Side-chain replacements in a nanobody designed against RecX

The target is the regulatory protein RecX from Bacteroidota.

Target sequence: MPSEEYKKAYIFLSNKCSKKEFSSREALKACSKFKLKIVDKNNLINELKKQNFINHERFSKAFVHDRFNFYRWGRNKIIHHLKQKGIEEFYIQKAIESISDDLYYKLLSEEAIKKYHTMKAPIDFQSKQKLMKFLYQKGFETELVYNEVEKLFP

Starting nanobody sequence: QVQLVESGGGVVQPGRSLRLSCAASGFTFKYFPMGWYRQAPGKQRELVASISGVGISTYYADSVKGRFTISRDNSKNTMYLQMNSLKPEDTAVYYCAKLFMYLGSPSALVWGQGTQVTVSS

Backbone model:
């Protein structure tokens, strides 16, 4: 028979999950105020997954869509944050593959051009390095960044 | 869809050589760093060697420096691991990986199925 604390935690988390997507790691953090043994925490997460309140495939797809389209992150940064949230590698790769190469190169090119036009004259080697670092830190692949930046600095 | 297929594993005596190959498809190979990982029974998967997209920069784990050479042929979408002077400690399943680099740390998200290397007398 589930404990009263378990029942309270389930109601709390199911309500939270009905309003937004949660990873298992986020759900456990959100219910840390409930005094649950490790086995009960595992059972709680498994039940939330069984009832479709938590779904890591759904979570990763939503995260990729949001971070790519609104935050304009490259794949490496998106992957890094999904791994930090404890999303399984299979779901991360599947979600990342949903971004077409054409859309990805277009977004990279747009970010490179926008940043380039914020740079003050004279445009020199230090400007090139700053642009590459900016794009790398947004999560774009180093070799792709190099190719795009070369187009702007003949 | 990204696919990585390893080949070239086998059973060899200590001191001998093997050459592993990894055939890649489903992405623009030359733009991405690649790596070889290995996993011995009961141990965590560890990075053995990595190579940049154009092939200029390489990394080797200390345990294989001077014995293993990573290379790539971007015209064939293939990465290689030349393993010389093999030791029993090199016995493991070897995995090809497409690497993702963020904040200076390599990370692998896509793995091959692995190829067994066994070094025994």
């Amino acid at each position: 028979m589930p404990s009263e604390e378990y029942k309270k935690a389930y109601i709390f988390l199911s309500n939270k999950c009905s309003k937004k997507e949660f990873s298992s790691r986020e759900a456990l953090k959100a219910c840390s105020k409930f005094k649950l043994k490790i086995v009960d925490k595992n059972n709680l997460i498994n039940e939330l997954k069984k009832q479709n309140f938590i779904n890591h495939e759904r979570f990763s797809k939503a995260f990729v869509h949001d971070r790519f389209n609104f935050y304009r992150w490259g794949r490496n940064k998106i992957i890094h944050h999904l791994k930090q949230k404890g999303i399984e590698e299979f779901y991360i790769q599947k979600a990342i593959e949903s971004i077409s190469d054409d859309l990805y190169y277009k977004l990279l090119s747009e970010e490179a051009i926008k940043k380039y036009h914020t740079m003050k004259a004279p445009i020199d080697f230090q400007s090139k390095q700053k642009l590459m670092k900016f794009l790398y830190q947004k999560g774009f692949e180093t070799e792709l960044v190099y190719n795009e930046v070369e187009k702007l600095f003949p | 869809q990204v696919q990585l297929v390893e080949s070239g594993g086998g059973v060899v005596q200590p001191g001998r050589s093997l050459r592993l190959s990894c055939a890649a498809s489903g992405f623009t190979f030359k733009y991405f760093p690649m790596g070889w990982y290995r996993q011995a029974p009961g141990k965590q998967r560890e990075l053995v060697a990595s190579i940049s997209g154009v092939g200029i920069s390489t990394y080797y784990a200390d345990s294989v420096k001077g014995r293993f050479t990573i290379s790539r042929d971007n015209s064939k979408n293939t990465m290689y691991l030349q393993m010389n002077s093999l030791k029993p400690e090199d016995t493991a399943v070897y995995y090809c990986a497409k690497l993702f680099m963020y904040l200076g740390s390599p990370s692998a998200l896509v793995w091959g199925q692995g190829t067994q290397v066994t070094v025994s007398s």

All structures and binding outcomes described here are computed predictions, and none has been measured in an experiment.

The first variant puts arginine in place of the binder's Met101, in the CDR3 loop (numbering is sequential along each chain). Computed binding goes down sharply. Met101 hydrogen-bonds through its backbone to the target's Asn76, whereas the arginine variant cannot be placed reliably on RecX. Arginine has the same backbone, so its charge or length is the likelier problem. The starting design remains the current lead.

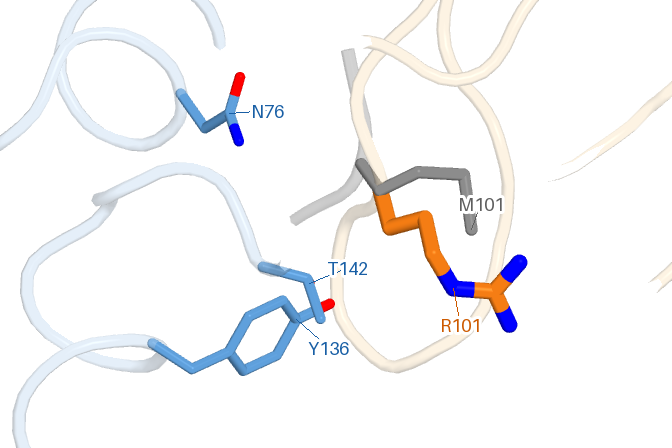
Arginine (orange) in place of Met101 (gray), laid onto the earlier design's pose, with target residues Asn76, Tyr136 and Thr142 in blue. The close-ups each come from a single predicted structure, whose polar contacts are dashed; the text follows the consensus of the predictions, so the two can differ.

With aspartate in place of Tyr102, also in CDR3, the design ranks worse. The tyrosine lies against the target's Asn76, Lys77, His80, Gln137 and Gly139 and hydrogen-bonds to the backbone of Gln137. Aspartate reaches only His80. It forms a hydrogen bond there, but that apparently does not make up for the surface the ring covers.

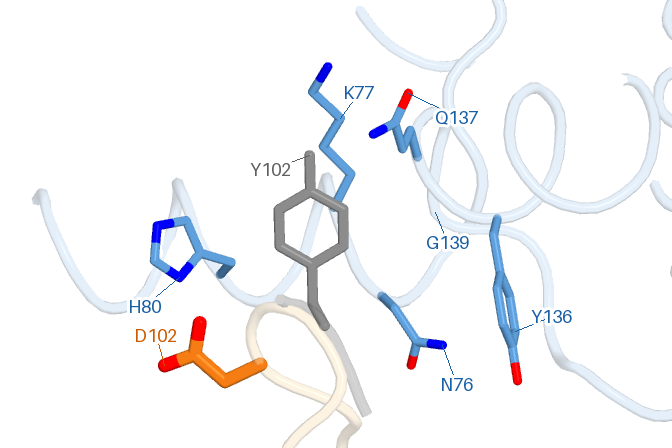
Aspartate in place of Tyr102, with target residues including Asn76, Lys77, His80 and Gln137.

Tyrosine in place of Phe100 in CDR3 comes out ahead in the prediction. Phenylalanine contacts the target's Asn76 and Ile79, while tyrosine rests against Ile79, His80 and Lys83 and hydrogen-bonds to His80. The added hydroxyl plausibly gives the ring a polar anchor. Elsewhere, the binder's Lys98 gains a salt bridge to the target's Glu89, although Tyr102 loses its bond to the target's Gln137. This variant becomes the current lead.

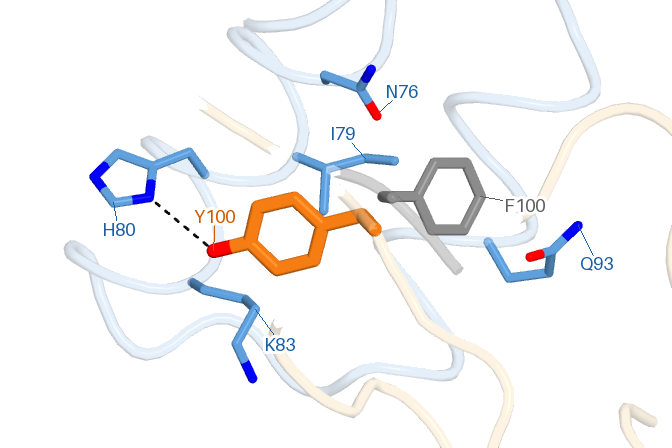
Tyrosine in place of Phe100, with target residues Asn76, Ile79, His80 and Lys83.

The next variant combines glutamate in place of Tyr102 with tyrosine in place of Leu109, both in CDR3. It ranks far worse than the current lead, and its position on RecX is uncertain. It gives up the ring at 102 and enlarges a leucine that sits against the target's Ile79 and Lys83. Either change could be responsible.

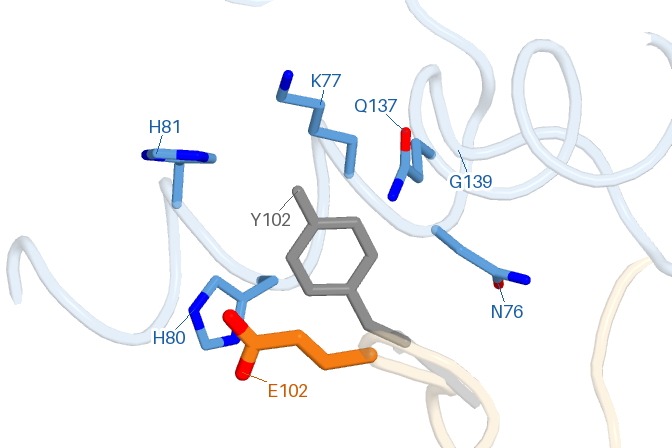
Glutamate in place of Tyr102, with target residues Asn76, Lys77, His80 and Gly139.

Glutamine in place of Tyr102, on its own, sends computed binding far down. The tyrosine's contacts with the target's Asn76, Lys77, His80 and Gly139 give way to a complex too uncertain to interpret. Glutamine is neutral and can form hydrogen bonds, so this result and the aspartate variant together suggest that the broad aromatic ring is what matters.

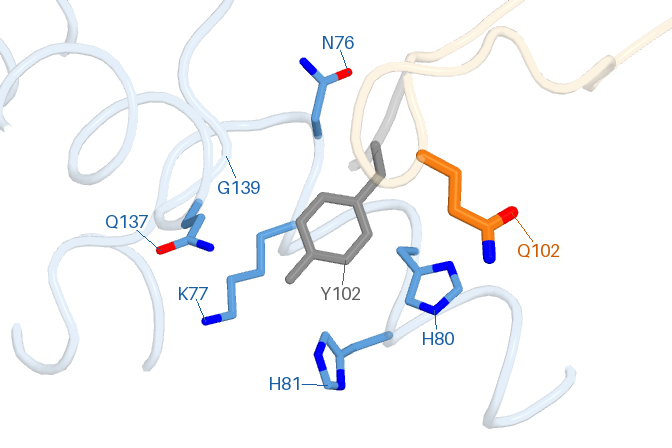
Glutamine in place of Tyr102, near the target's Asn76, Lys77, His80 and Gly139.

In CDR2, tyrosine in place of Gly53 comes together with lysine in place of Val54, and the pair comes out far behind. Glycine only grazes the target's Glu143, while the new tyrosine contacts Glu141 and Leu144. Lysine lies against Glu143, as valine does. A positive charge and a new ring beside an acidic patch might look helpful, and these contacts do not explain the loss.

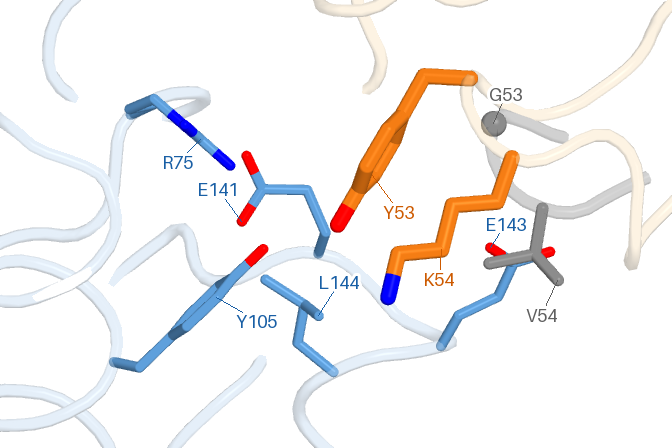
Tyrosine in place of Gly53 and lysine in place of Val54, with target residues Glu141, Glu143 and Leu144.

A variant with methionine in place of Phe32 in CDR1 and glutamine in place of Ala108 in CDR3 ranks far worse. In the current lead, Phe32 lightly brushes the target's Ile79, Gln93 and Glu97, and Ala108 just reaches its Lys83. The variant has no dependable bound arrangement. Such slight contacts account poorly for so large a drop, and the two replacements cannot be judged separately.

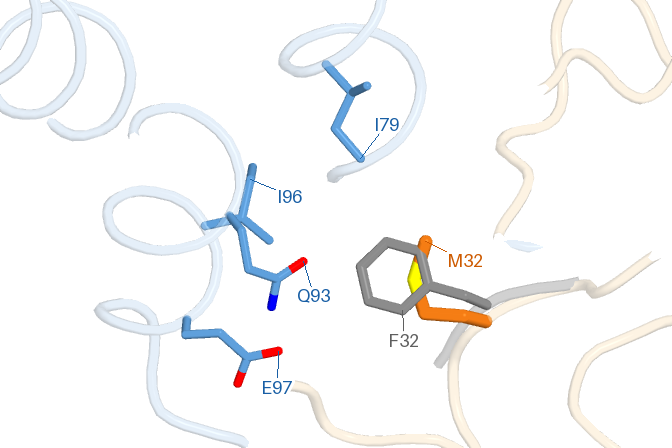
Methionine in place of Phe32, laid onto the earlier design's pose, with target residues Ile79, Gln93 and Glu97.

With tryptophan in place of Phe32 and arginine in place of Tyr102, computed binding goes down steeply. The prediction does not settle on a placement for the binder. Losing the tyrosine's fit against the target's Asn76, Lys77, His80 and Gly139 would agree with the other variants at 102, but the bulkier ring at 32 may also contribute.

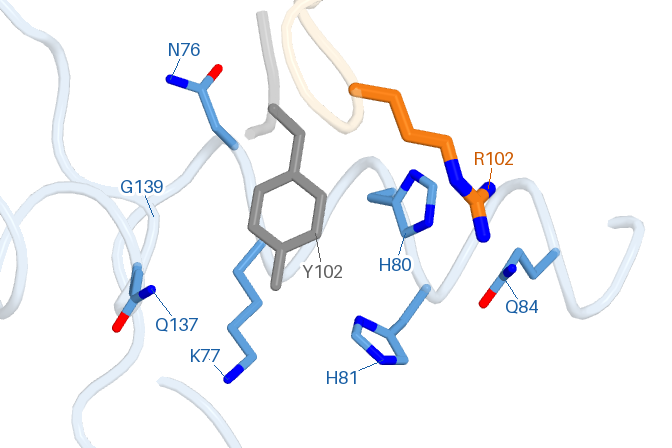
Arginine in place of Tyr102, laid onto the earlier design's pose, with target residues Asn76, Lys77, His80 and Gly139.

Glutamine in place of Tyr100 comes out far behind in the prediction. The tyrosine spans the target's Ile79, His80 and Lys83, while the glutamine variant yields no trustworthy contacts. An amide could in principle hydrogen-bond to His80, but it offers little nonpolar surface for the isoleucine or the lysine's carbon chain, which may be why it cannot substitute.

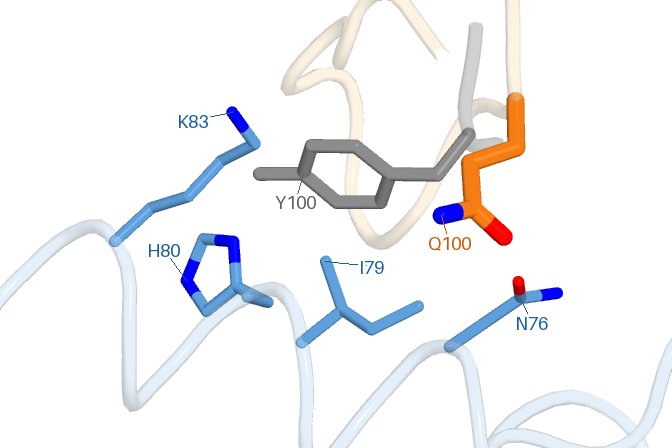
Glutamine in place of Tyr100, with target residues Asn76, Ile79, His80 and Lys83.

Arginine in place of Gly53, as a single replacement in CDR2, ranks far worse. Where glycine hardly meets the target's Glu143, arginine lies against it and forms a salt bridge. Meanwhile the binder's Leu109, in another loop, loses contact with the target's Lys83. Accommodating the arginine may shift the binder, and a new salt bridge alone is evidently a poor guide to the overall ranking.

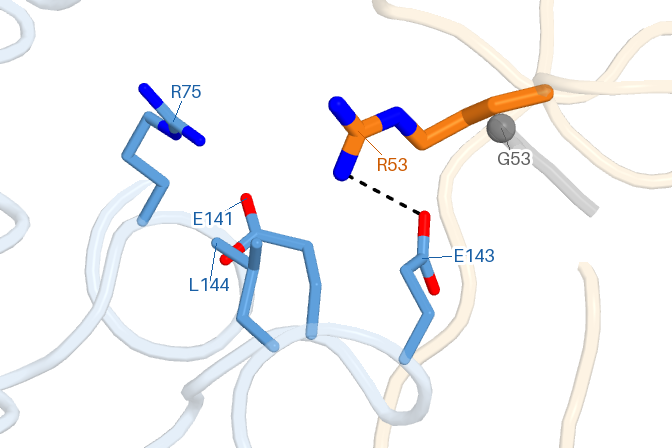
Arginine in place of Gly53, with target residues Arg75, Glu141, Glu143 and Leu144.

When aspartate stands in place of Tyr31 in CDR1, computed binding goes down by a large margin. In the current lead, this tyrosine rests against the target's Arg75 and Asp101 and hydrogen-bonds to the latter. The variant cannot be positioned with confidence. Aspartate removes the ring and would bring a negative charge toward Asp101, both plausible costs.

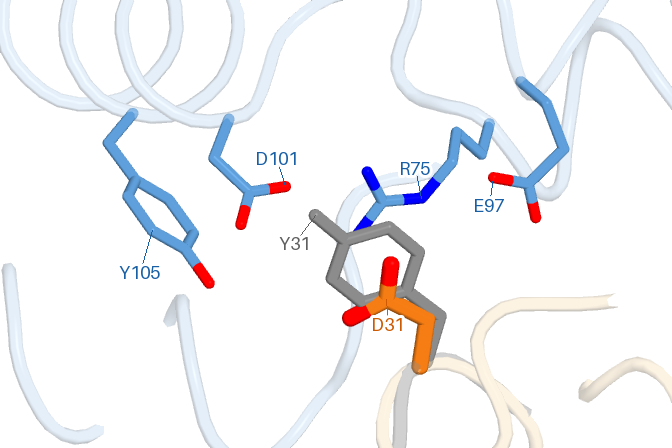
Aspartate in place of Tyr31, laid onto the earlier design's pose, with target residues Arg75, Glu97, Asp101 and Tyr105.

Glutamate in place of Gly53 leaves computed binding about the same. The new residue contacts the target's Glu141, and both its backbone and that of the binder's Ile56 gain hydrogen bonds to the target's Glu143. It also brings a negative charge close to Glu143, so repulsion may cancel the gains. The current lead keeps its glycine.

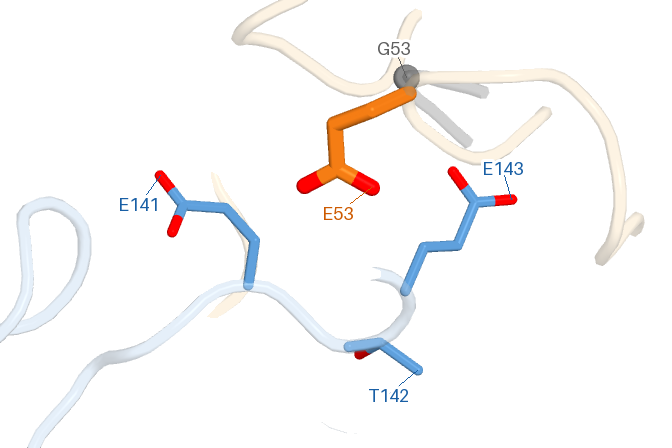
Glutamate in place of Gly53, with target residues Glu141, Thr142 and Glu143.

The variant with tryptophan in place of Tyr100 ranks worse. The larger ring still covers the target's Ile79, His80 and Lys83, but the hydrogen bond to His80 is gone. The binder's Tyr102 regains its bond to the target's Gln137 backbone, while Val110 loses contact with the target's Glu89. The loss is milder than with glutamine, which suggests that a ring supplies much of what position 100 needs and the hydroxyl adds to it.

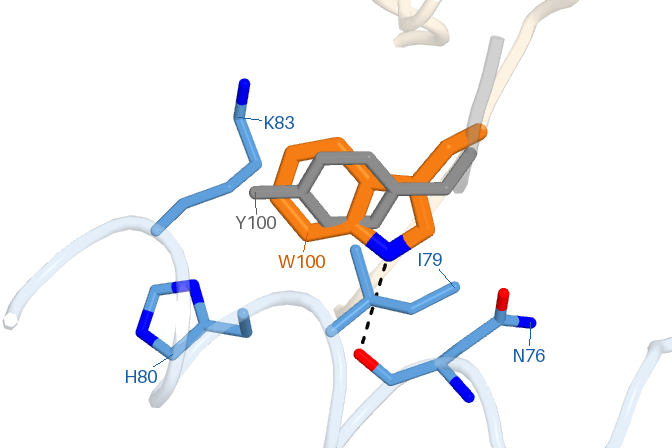
Tryptophan in place of Tyr100, near the target's Asn76, Ile79, His80 and Lys83.

With leucine in place of Val54 in CDR2, computed binding goes up. Both residues lie against the target's Glu143, but leucine also hydrogen-bonds to it through the backbone. The binder's Ile56 gains a backbone bond to the same glutamate, Ser52 comes into contact with it, and Phe32 settles against the target's Gln93. Leucine's side chain cannot form hydrogen bonds, so it probably helps by seating the loop around Glu143. This variant, which retains Tyr100, becomes the current lead.

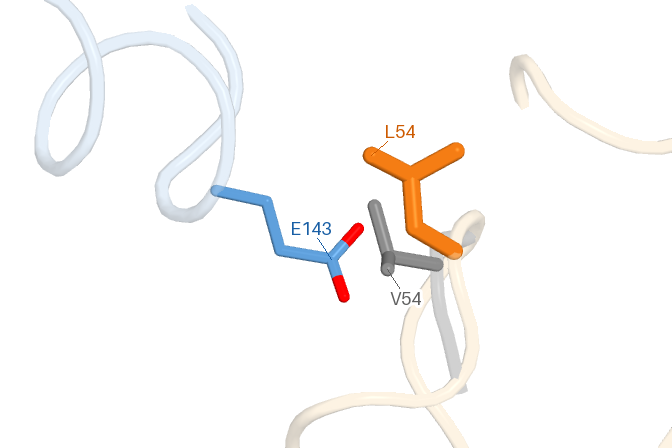
Leucine in place of Val54, beside the target's Glu143.

Alanine in place of Ser57 in CDR2, paired with asparagine in place of Tyr100, comes out far behind, and no reliable complex emerges. Ser57 has only a glancing contact with the target's Glu143, whereas Tyr100 engages Ile79, His80 and Lys83. The earlier glutamine result makes the lost ring the likelier cause, although this variant does not isolate it.

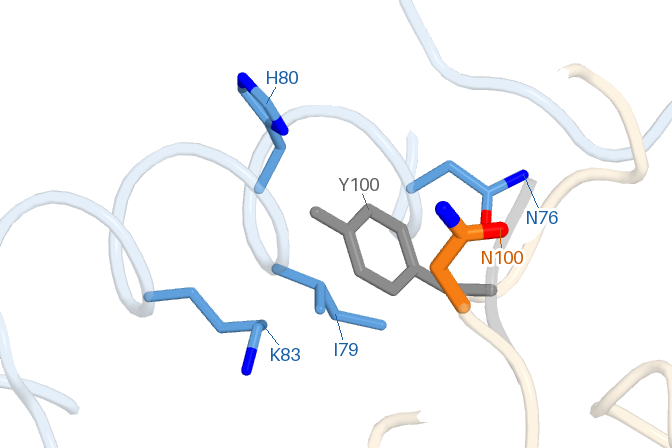
Asparagine in place of Tyr100, laid onto the earlier design's pose, with target residues Ile79, His80 and Lys83.

Isoleucine in place of Leu109 in CDR3 ranks worse than the current lead. Leucine touches the target's Ile79 and Lys83, while isoleucine meets Glu89 instead. The two side chains are equal in size and both hydrophobic, but isoleucine branches closer to the backbone, so shape seems to decide which part of the target is within reach.

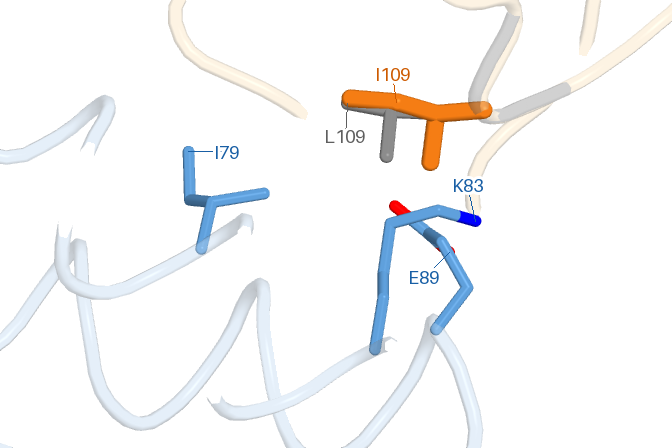
Isoleucine in place of Leu109, with target residues Ile79, Lys83 and Glu89.

Another CDR3 variant has valine in place of Met101 and glycine in place of Leu103. It ranks better. Valine keeps the backbone hydrogen bond to the target's Asn76. Leu103 only skims the target's Gln137, and glycine makes no consistent contact. The contacts therefore do not explain the gain. Smaller side chains may let the loop settle around Tyr102, but neither replacement can be credited alone. Both are carried into the current lead.

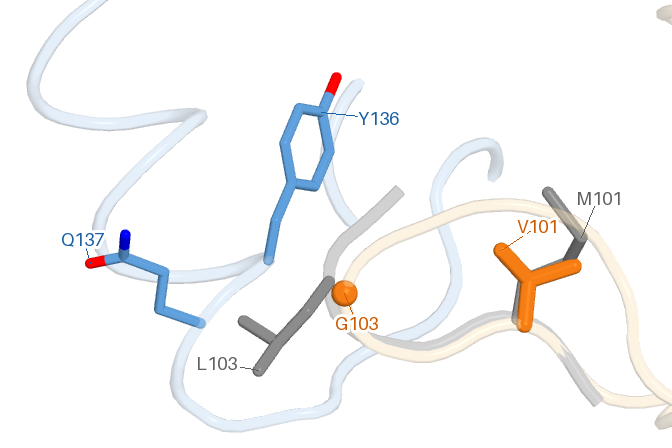
Valine in place of Met101 and glycine in place of Leu103, with target residues Tyr136 and Gln137.

Serine in place of Leu54 brings computed binding down sharply. Leucine's close contact and backbone hydrogen bond with the target's Glu143 dwindle to a faint touch. CDR1 loses contacts too: Phe27 with the target's Gln93, the Thr28 backbone bond with its Glu97, and the Lys30 salt bridge with its Asp101. A sizeable nonpolar residue at 54 thus appears to steady the binder well beyond its own loop, and leucine stays.

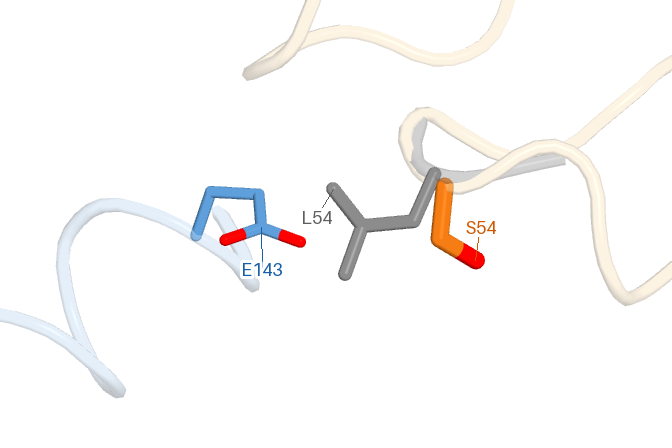
Serine in place of Leu54, with the earlier binder laid onto the new pose, beside the target's Glu143.

The best design overall has leucine in place of Val54, tyrosine in place of Phe100, valine in place of Met101 and glycine in place of Leu103. It ranks far better than the starting design, and its interface is predicted with confidence.

Final nanobody sequence: QVQLVESGGGVVQPGRSLRLSCAASGFTFKYFPMGWYRQAPGKQRELVASISGLGISTYYADSVKGRFTISRDNSKNTMYLQMNSLKPEDTAVYYCAKLYVYGGSPSALVWGQGTQVTVSS

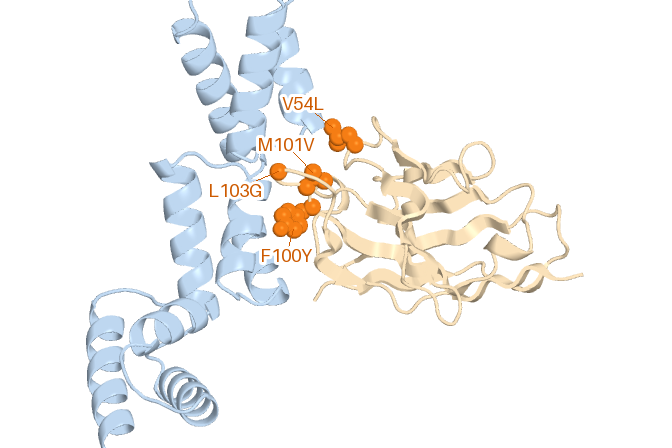
The whole final complex, with RecX in pale blue, the nanobody in pale orange and the side chains that differ from the start as orange spheres.

Against this target, the predictions favor tyrosines at binder positions 100 and 102, on the helical surface around the target's His80. Tyr100 covers Ile79 and Lys83 and hydrogen-bonds to His80, while Tyr102 spreads across Asn76, Lys77, His80 and Gly139 and bonds to the backbone of Gln137. Between them, binder position 101 holds the target's Asn76 through its backbone, and valine there is favored together with glycine at 103. Leucine is preferred to isoleucine at 109, and in the final model the binder's Lys98 pairs with the target's Glu89.

In CDR2, the predictions favor a loop that surrounds the target's Glu143 with hydrogen bonds, from Ser52 and the backbone of residues 53 to 56, with leucine at 54 ahead of valine and far ahead of serine. In CDR1, they favor keeping Tyr31 against the target's Arg75 and Asp101.

They disfavor trading the tyrosines at 31, 100 or 102 for smaller polar or acidic side chains, and putting arginine at 53 or 101. Even beside the acidic Glu143, backbone hydrogen bonds and a well-fitted nonpolar residue do more for predicted binding than the positive charges tried here.